Binder mutations against an archaeal PqqD family protein

Target, a PqqD family protein from Archaea: MDIFPVRRQVEWTILESGFIEITLDKKLSKIEERVARIVGAPMFVRRPMDEMNSALWLLMDGTRNVREIIEEMDAQFDETISPVDERVSNSIAMFVEIGLVSLTAMKDDYDWDIGPSVI

Starting minibinder, 83 residues: ESEEIKNFMKIHLKVFKERRVRFISEELEEGLLSPKNEEKVREFYEEVKSLDIEEMSEEDMIETYFKLAKKFEKLREELLASQ

Folding the sequences together gives this model.
């Protein structure tokens, strides 16, 4: 059975450095704050990503399963992220936990816009 | 047989369990939920806390994750609607 990580519909941009910045700064009601605490989700912080997480973010477009993502990350970063399967898996898990990524059981199993924000 | 997928799911489900157990227990300690909402939250908490991930097959981990993720989304919606 295959697992396909896919970016959720969130605001993000590509910085001049080429790295990704995600905008999580949402004004939340008191009720929404309590629910966010239960899930452990950040509510209101811009988060620039490092080089590894930026590459990983772009690969999570619903077209690659976890094995393919790990293989591409290993090819791109080689020795700098060893052991790659644990490092990538932990990063994906945190992306899911903070509400930035969904796991699906089928390729292209989403109906939202996963592209960068353009204003 | 892909060891990568099994390891991924083990890491993912452990993170899911750890975060839900920690954050829900903190919310329950605050005592600010209605009795009805507290009952729903506690029921989910006990289900997640009881997971024995080391004894689960890859298929069981995948099934359990999607089941619990769906239950959690329903719980989240109910908490938001009740306020």
């Amino acid at each position: 059975m295959d697992i396909f990580p896919v970016r959720r519909q969130v605001e993000w941009t590509i910085l001049e450095s080429g790295f990704i910045e995600i905008t999580l700064d949402k004004k939340l009601s008191k009720i929404e704050e309590r629910v966010a605490r239960i899930v452990g989700a950040p509510m209101f912080v811009r988060r620039p990503m490092d080089e590894m997480n930026s590459a990983l973010w772009l690969l999570m477009d619903g077209t690659r399963n976890v094995r393919e993502i790990i293989e591409e990350m290993d090819a791109q970063f080689d020795e700098t992220i060893s052991p790659v399967d644990e490092r990538v898996s932990n990063s994906i898990a945190m992306f899911v936990e903070i509400g930035l990524v969904s796991l699906t059981a089928m390729k292209d199993d989403y109906d939202w816009d996963i592209g960068p924000s353009v204003i | 047989e892909s060891e990568e997928i099994k390891n991924f799911m083990k890491i993912h489900l452990k993170v899911f369990k750890e975060r839900r157990v920690r954050f829900i227990s903190e919310e329950l300690e605050e005592g600010l939920l209605s009795p009805k909402n507290e009952e729903k939250v506690r029921e989910f908490y006990e289900e997640v806390k009881s997971l024995d991930i080391e004894e689960m097959s890859e298929e069981d981990m995948i099934e359990t994750y999607f089941k619990l993720a769906k239950k959690f989304e329903k719980l989240r919606e109910e908490l938001l609607a009740s306020q």

However plausible they look, the structures and binding effects described here are predictions, not measurements.

Q: Predict the consequence of the binder mutation I5L for target engagement.

A: Engagement is predicted to be stronger. Ile5, in the binder's first helix, rests against target Val66. Leucine keeps that contact and also reaches target Ile3, although binder Met9 loses touch with Ile3 and some other contacts lapse. The differently branched side chain may simply fit this hydrophobic patch better. This mutant becomes the parent sequence, on which further mutations are made.

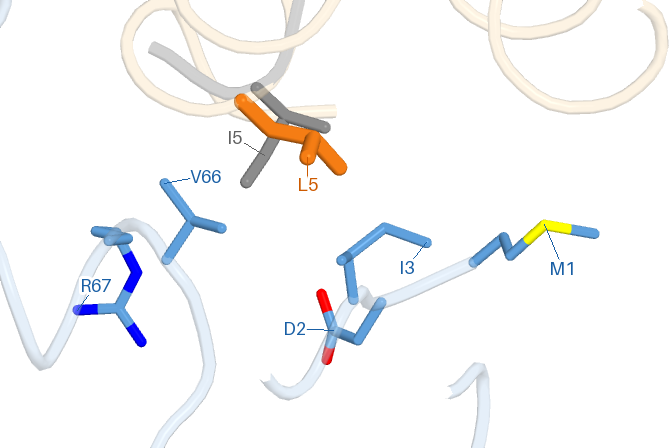
I5L, with the old side chain in gray, the new one in orange, and target residues including Ile3 and Val66 in blue. Each close-up shows one of several predicted models, with close polar atoms joined by dashes; some don't hold up in repeat predictions, and the text doesn't count them.

Q: What is the expected affinity change for the H12Q mutant?

A: An increase is expected. In the first helix, binder His12 lies against target Ala93, Val96 and Leu103. Glutamine gives up Val96, keeps the others and forms a hydrogen bond to the backbone of target Ser89. Its flexible amide probably finds a polar partner more easily than the rigid ring does. H12Q joins the parent sequence.

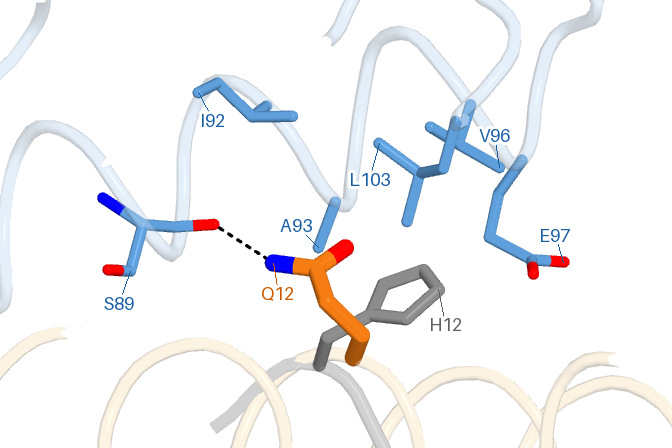
H12Q, shown with target Ser89, Ala93, Val96 and Leu103.

Q: Could you help me understand the effect of F8L on how well the binder recognises the target?

A: Predicted recognition suffers greatly. Binder Phe8, in the first helix, nestles among target Val66, Ser89, Ile92 and Leu103. The mutant cannot be placed reliably on the target, so its contacts are unknown, but leucine is plausibly too small to fill this largely hydrophobic pocket. Phe8 stays.

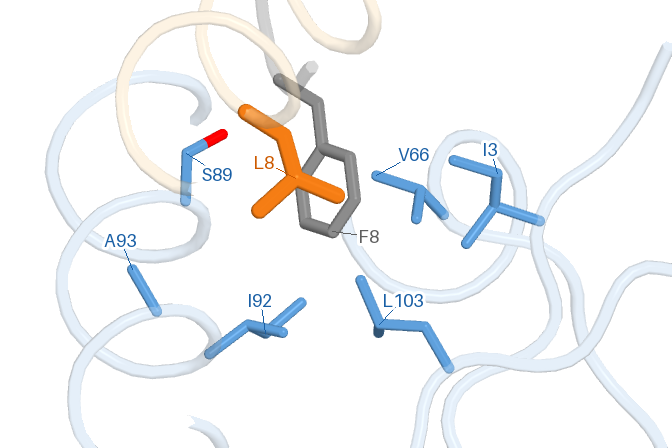
F8L among target Val66, Ser89, Ile92 and Leu103.

Q: May I ask whether E26I is bad news for binding?

A: It is predicted to be neither good nor bad. Neither glutamate nor isoleucine at this first-helix position makes lasting contact with the target, which may be why losing the charge matters little. The binder does shift, and its Val15 parts from target Glu97. The mutation is not kept.

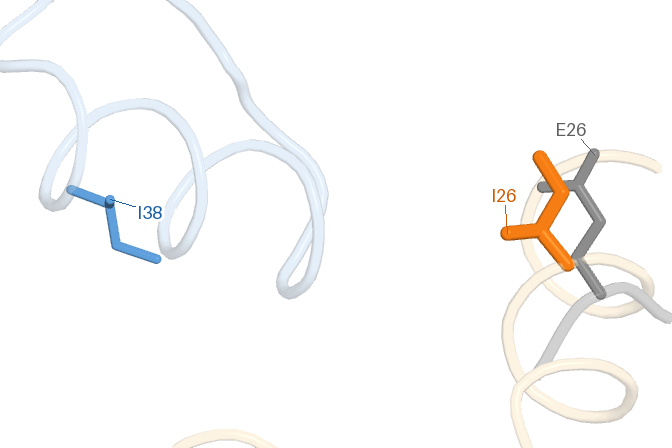
E26I, shown with target Ile38.

Q: Predict the consequence of F23I together with F72M for target engagement.

A: Stronger engagement is predicted. In the binder's first helix, Phe23 touches target Arg34, whereas Ile23 meets target Arg37. In its third helix, Phe72 has no stable contact in the parent sequence, whereas Met72 reaches target Val39. Binder Phe16 and Ile24 also gain contact with target Glu97 and Ile38, respectively, and binder Arg20 hydrogen-bonds to the backbone of target Arg37. Removing the bulky rings may let the helices settle more snugly, but neither mutation can be credited alone. Both enter the parent sequence.

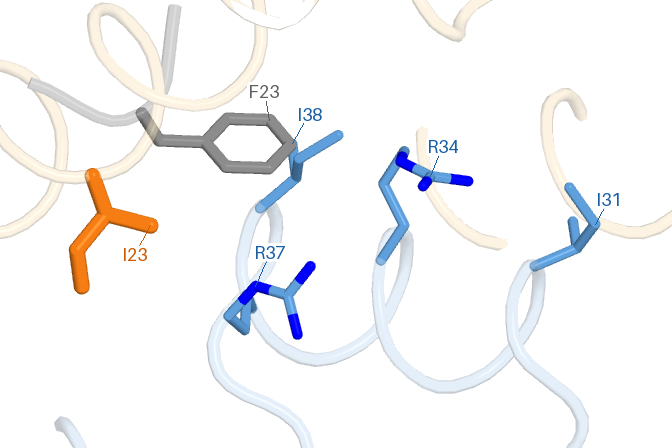
F23I, shown with target Arg34, Arg37 and Ile38.

Q: What is the expected affinity change for the F8W mutant?

A: A large decrease is expected. Tryptophan keeps binder position 8 aromatic, yet no trustworthy bound arrangement emerges. Its larger ring system probably overfills the space between target Val66, Ser89, Ile92 and Leu103. Taken with the leucine result, this suggests a pocket that selects for size and shape as well as hydrophobicity. The parent sequence stands.

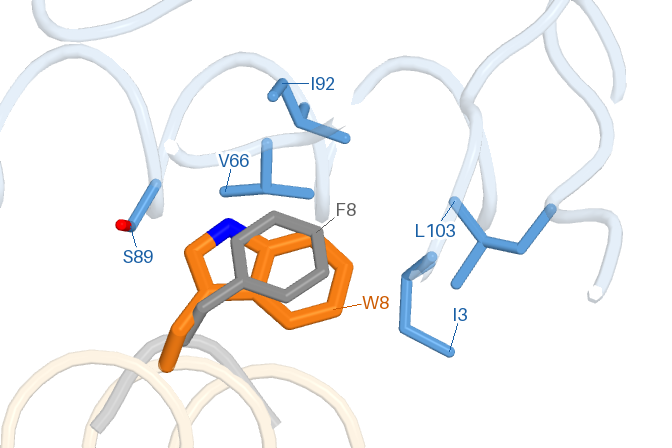
F8W among target Val66, Ser89, Ile92 and Leu103.

Q: I wonder how E4I affects the binder's recognition of the target.

A: Modelled recognition looks essentially the same. Binder Glu4, early in the first helix, leans on target Arg67 and Ile70, while isoleucine retains only Arg67. Elsewhere, target Glu97 gains a salt bridge with binder Arg19 and loses contact with binder Phe16. These exchanges may roughly cancel, and E4I is not carried forward.

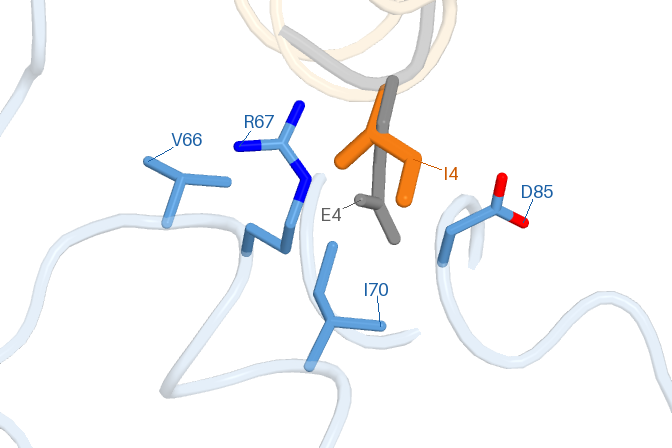
E4I, shown with target Val66, Arg67 and Ile70.

Q: Is L79K bad news for binding?

A: The prediction is neither good nor bad. Leu79, in the binder's third helix, touches target Val35 and Ile38, while lysine finds no lasting partner. Binder Arg20 also loses its hydrogen bonds to the target backbone. The contacts do not explain why these losses are tolerated. Leu79 is retained.

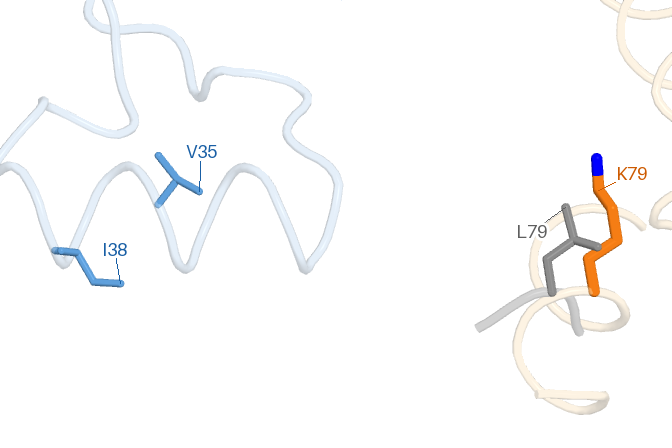
L79K, shown with target Val35 and Ile38.

Q: Predict the consequence of F66N for target engagement.

A: Engagement is predicted to weaken. From the third helix, binder Phe66 covers target Ile3 and the stretch formed by Leu103, Thr104 and Ala105. Asparagine holds none of these contacts, presumably being too short and polar to stand in for a broad nonpolar ring. The mutation is dropped.

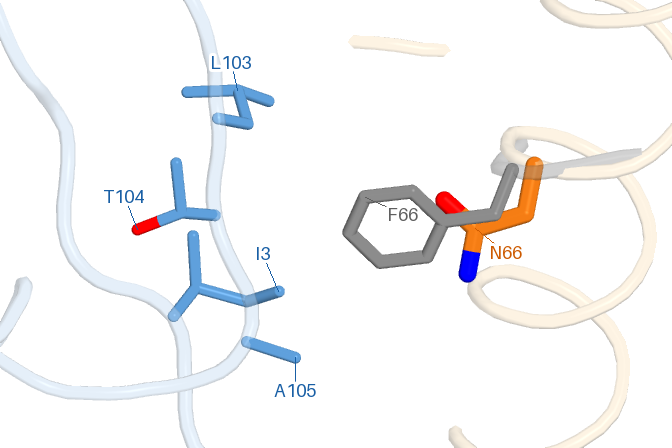
F66N, shown with target Ile3, Leu103, Thr104 and Ala105.

Q: What is the expected affinity change for the I11E mutant?

A: A decrease is expected. Binder Ile11, in the first helix, sits against target Glu86, Ser89 and Asn90. Glutamate adds a hydrogen bond to Asn90 but loses Glu86. Repulsion from that acidic residue, or the cost of partly burying a charge, may outweigh the new bond. Ile11 stays.

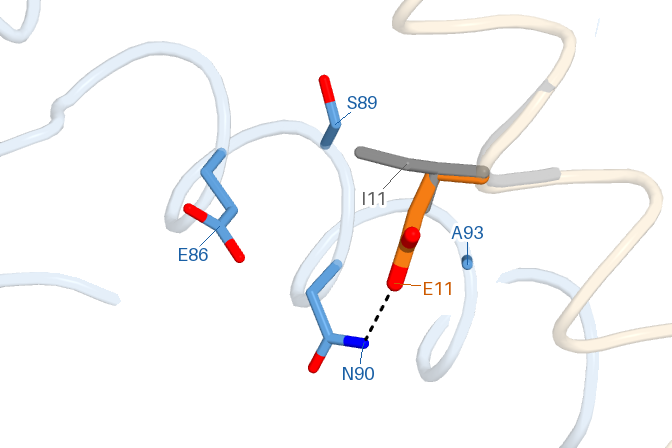
I11E beside target Glu86, Ser89 and Asn90.

Q: Could you explain the effect of V15Y on how well the binder recognises the target?

A: Predicted recognition is about the same. Binder Val15, midway along the first helix, touches target Ala93, and tyrosine extends to target Met94 and Glu97 as well. However, binder Gln12, Phe16 and Arg19 lose their contacts with target Leu103, Glu97 and Met94, respectively. The larger ring seems to gain at its neighbours' expense, and it is not adopted.

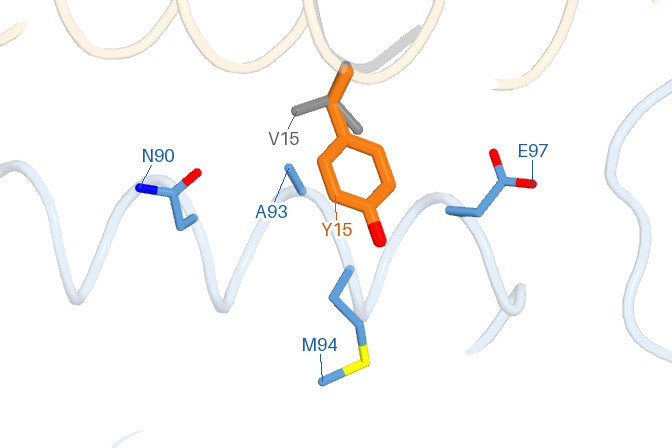
V15Y beside target Ala93, Met94 and Glu97.

Q: I would like to ask whether F8W combined with R20N is bad news for binding.

A: Yes, it is predicted to be very bad news. Besides filling its pocket with Phe8, the parent sequence uses first-helix Arg20 to hydrogen-bond to the backbone of target Arg37 and Ile38 and to form a salt bridge with target Glu97. The mutant yields no dependable model of the complex. F8W alone is already very damaging, so the part played by R20N is unclear. Neither is kept.

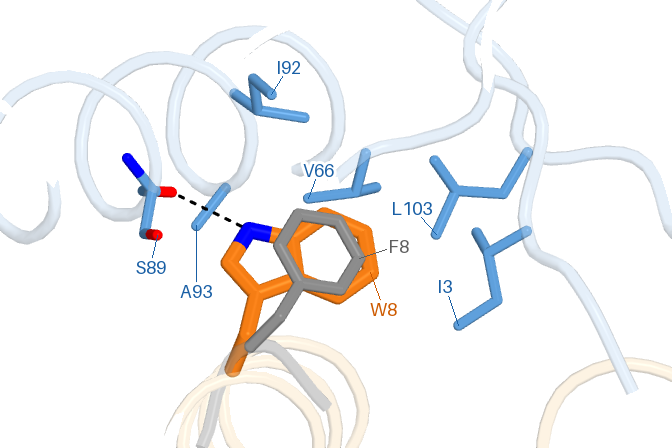
F8W from the double mutant, with target Val66, Ser89, Ile92 and Leu103.

Q: Predict the consequence of R20L for target engagement.

A: Much weaker engagement is predicted. Leucine at binder position 20 only grazes target Ile38, and its side chain can supply neither arginine's hydrogen bonds nor the salt bridge to target Glu97. Binder Leu33 also comes away from target Arg34 and Ile38. Arginine's reach and charge appear to tie separate parts of the site together, and a new salt bridge from binder Glu30 to target Arg34 does not compensate. Arg20 stays.

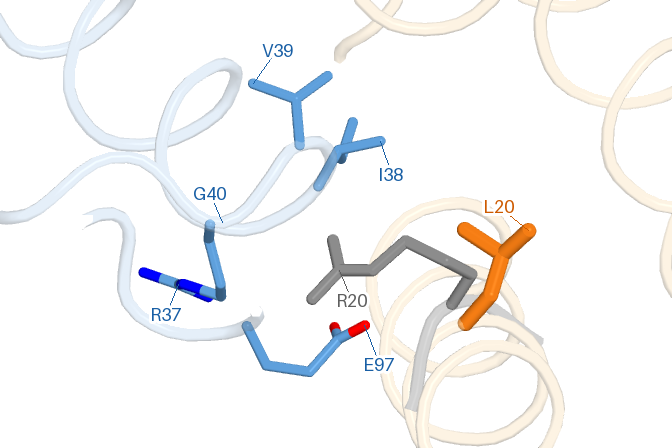
R20L, shown with target Arg37, Ile38 and Glu97.

Q: What is the expected affinity change for the F66E mutant?

A: Affinity is expected to fall. Where binder Phe66 spans target Ile3, Leu103, Thr104 and Ala105, glutamate merely brushes Ala105. Since neutral asparagine also fares worse here, the loss of nonpolar packing is a likelier cause than charge alone. The parent sequence is unchanged.

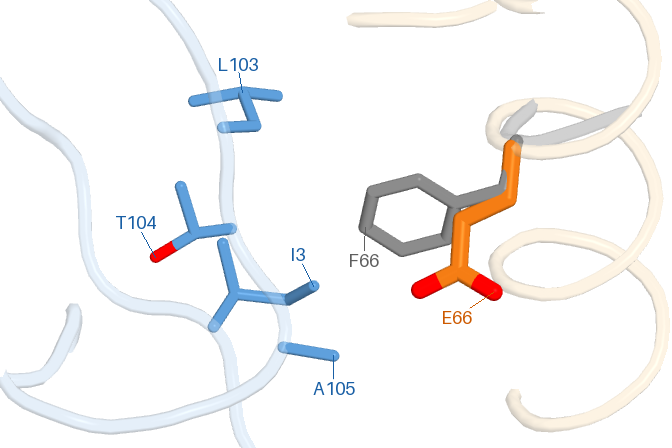
F66E, shown with target Ile3, Leu103, Thr104 and Ala105.

Q: I wonder what F8L together with L32P does to recognition of the target.

A: Computed recognition suffers badly. Binder Leu8 touches target Ile92 and Ala93 but misses Val66, Ser89 and Leu103, and binder Ile11 loses its hold on target Glu86, Ser89 and Asn90. In the loop after the binder's first helix, Pro32 only skims target Arg34, against which Leu32 rests. The earlier F8L result suggests that this mutation could account for the damage, though proline may contribute. Both are discarded.

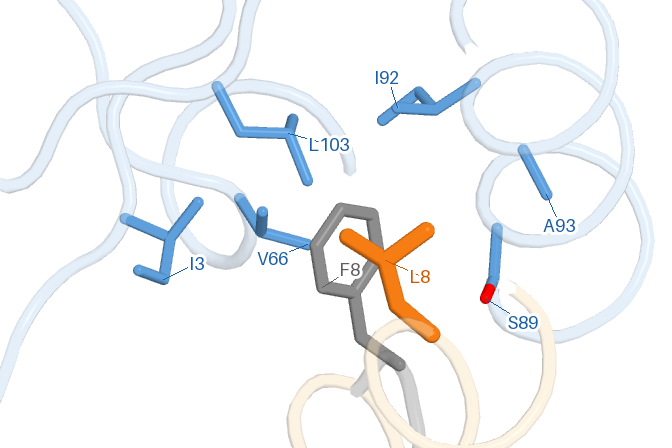
F8L from the double mutant, with target Val66, Ser89, Ile92 and Ala93.

Q: Is the combination of L5A and F8D bad news for binding?

A: Yes, predicted binding is far worse. In the parent sequence, binder Leu5 meets target Ile3 and binder Phe8 occupies its pocket. The mutant's position on the target is too uncertain to assign contacts. Alanine offers less nonpolar surface, and aspartate would bring a charge into hydrophobic surroundings, but their effects cannot be separated. Neither is carried forward.

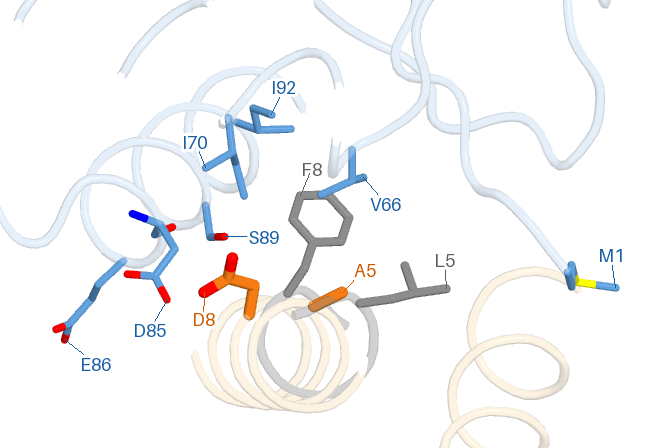
L5A and F8D, with the mutant laid onto the parent sequence's pose, near target Val66, Ser89 and Ile92.

Q: Predict the consequence of E1W for target engagement.

A: Weaker engagement is predicted. Glu1, at the binder's amino terminus, has no persistent contact with the target, and tryptophan makes only a glancing one with target Arg67. So small a change in contacts does not explain the decline. Glu1 stays.

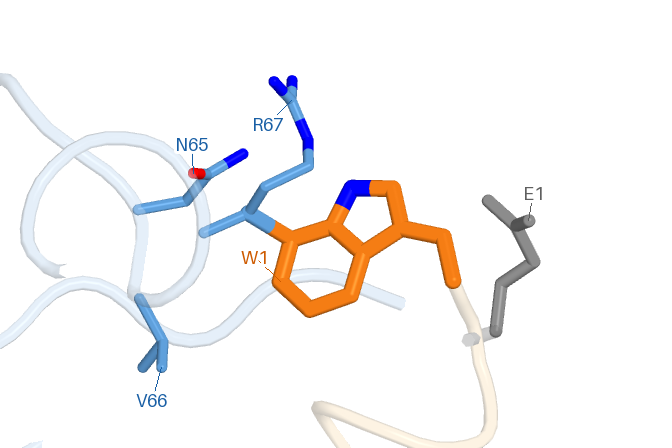
E1W, with the old binder laid onto the new pose, near target Asn65, Val66 and Arg67.

Q: What is the expected affinity change for the mutant carrying R19T and F66E?

A: A decrease is expected. Binder Arg19, in the first helix, lies along target Met94 and Glu97, whereas the shorter threonine scarcely reaches Glu97. Binder Glu66 again keeps only a faint contact with target Ala105. F66E lowers predicted affinity by itself, so the cost of R19T, if any, is uncertain. Neither is kept.

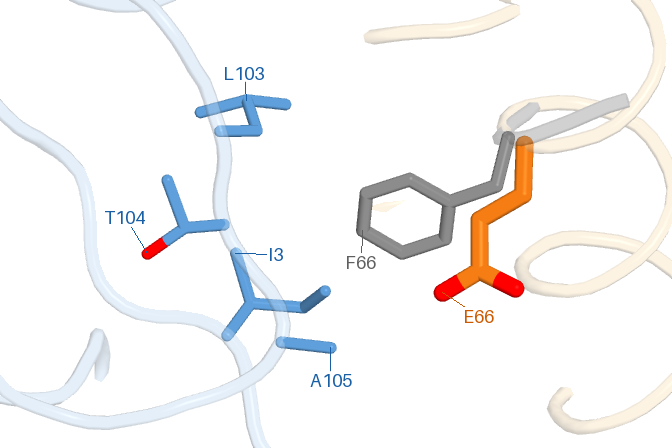
F66E from the double mutant, with target Ile3, Leu103, Thr104 and Ala105.

The best design overall carries I5L, H12Q, F23I and F72M. It is predicted to bind far better than the starting design, and its interface is modelled with confidence.

Its sequence is: ESEELKNFMKIQLKVFKERRVRIISEELEEGLLSPKNEEKVREFYEEVKSLDIEEMSEEDMIETYFKLAKKMEKLREELLASQ

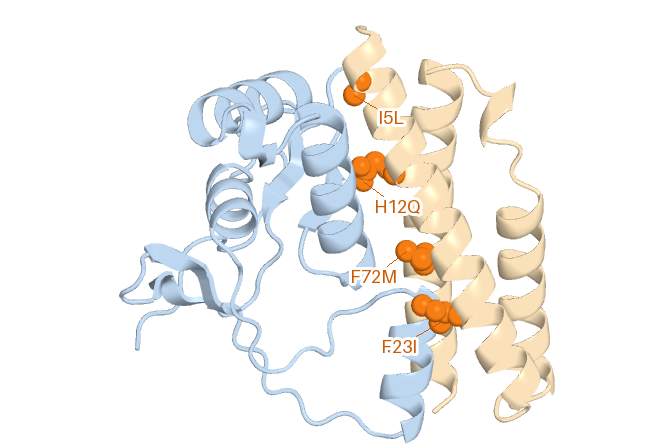
The whole final complex, with the target in pale blue, the binder in pale orange and the side chains that differ from the start as orange spheres.

Against this target, the predictions favor a binder anchored by Phe8 and Arg20 in its first helix. Position 8 needs a ring the size of phenylalanine for the pocket formed by target Val66, Ser89, Ile92 and Leu103. Position 20 needs a long, positive side chain that reaches target Glu97 and the backbone around Arg37 and Ile38. In support, binder Phe66 provides a broad nonpolar face for target Ile3 and Leu103 to Ala105, and binder Ile11 provides uncharged packing beside target Glu86.

The predictions also favor leucine at binder position 5, a hydrogen-bonding glutamine at 12, and Ile23 paired with Met72, while positions 4, 15, 26 and 79 tolerate the mutations tried without benefit. They argue against shrinking or enlarging Phe8, making position 20 nonpolar, putting an acid at 11 or a polar side chain at 66, and placing tryptophan at the binder's amino terminus.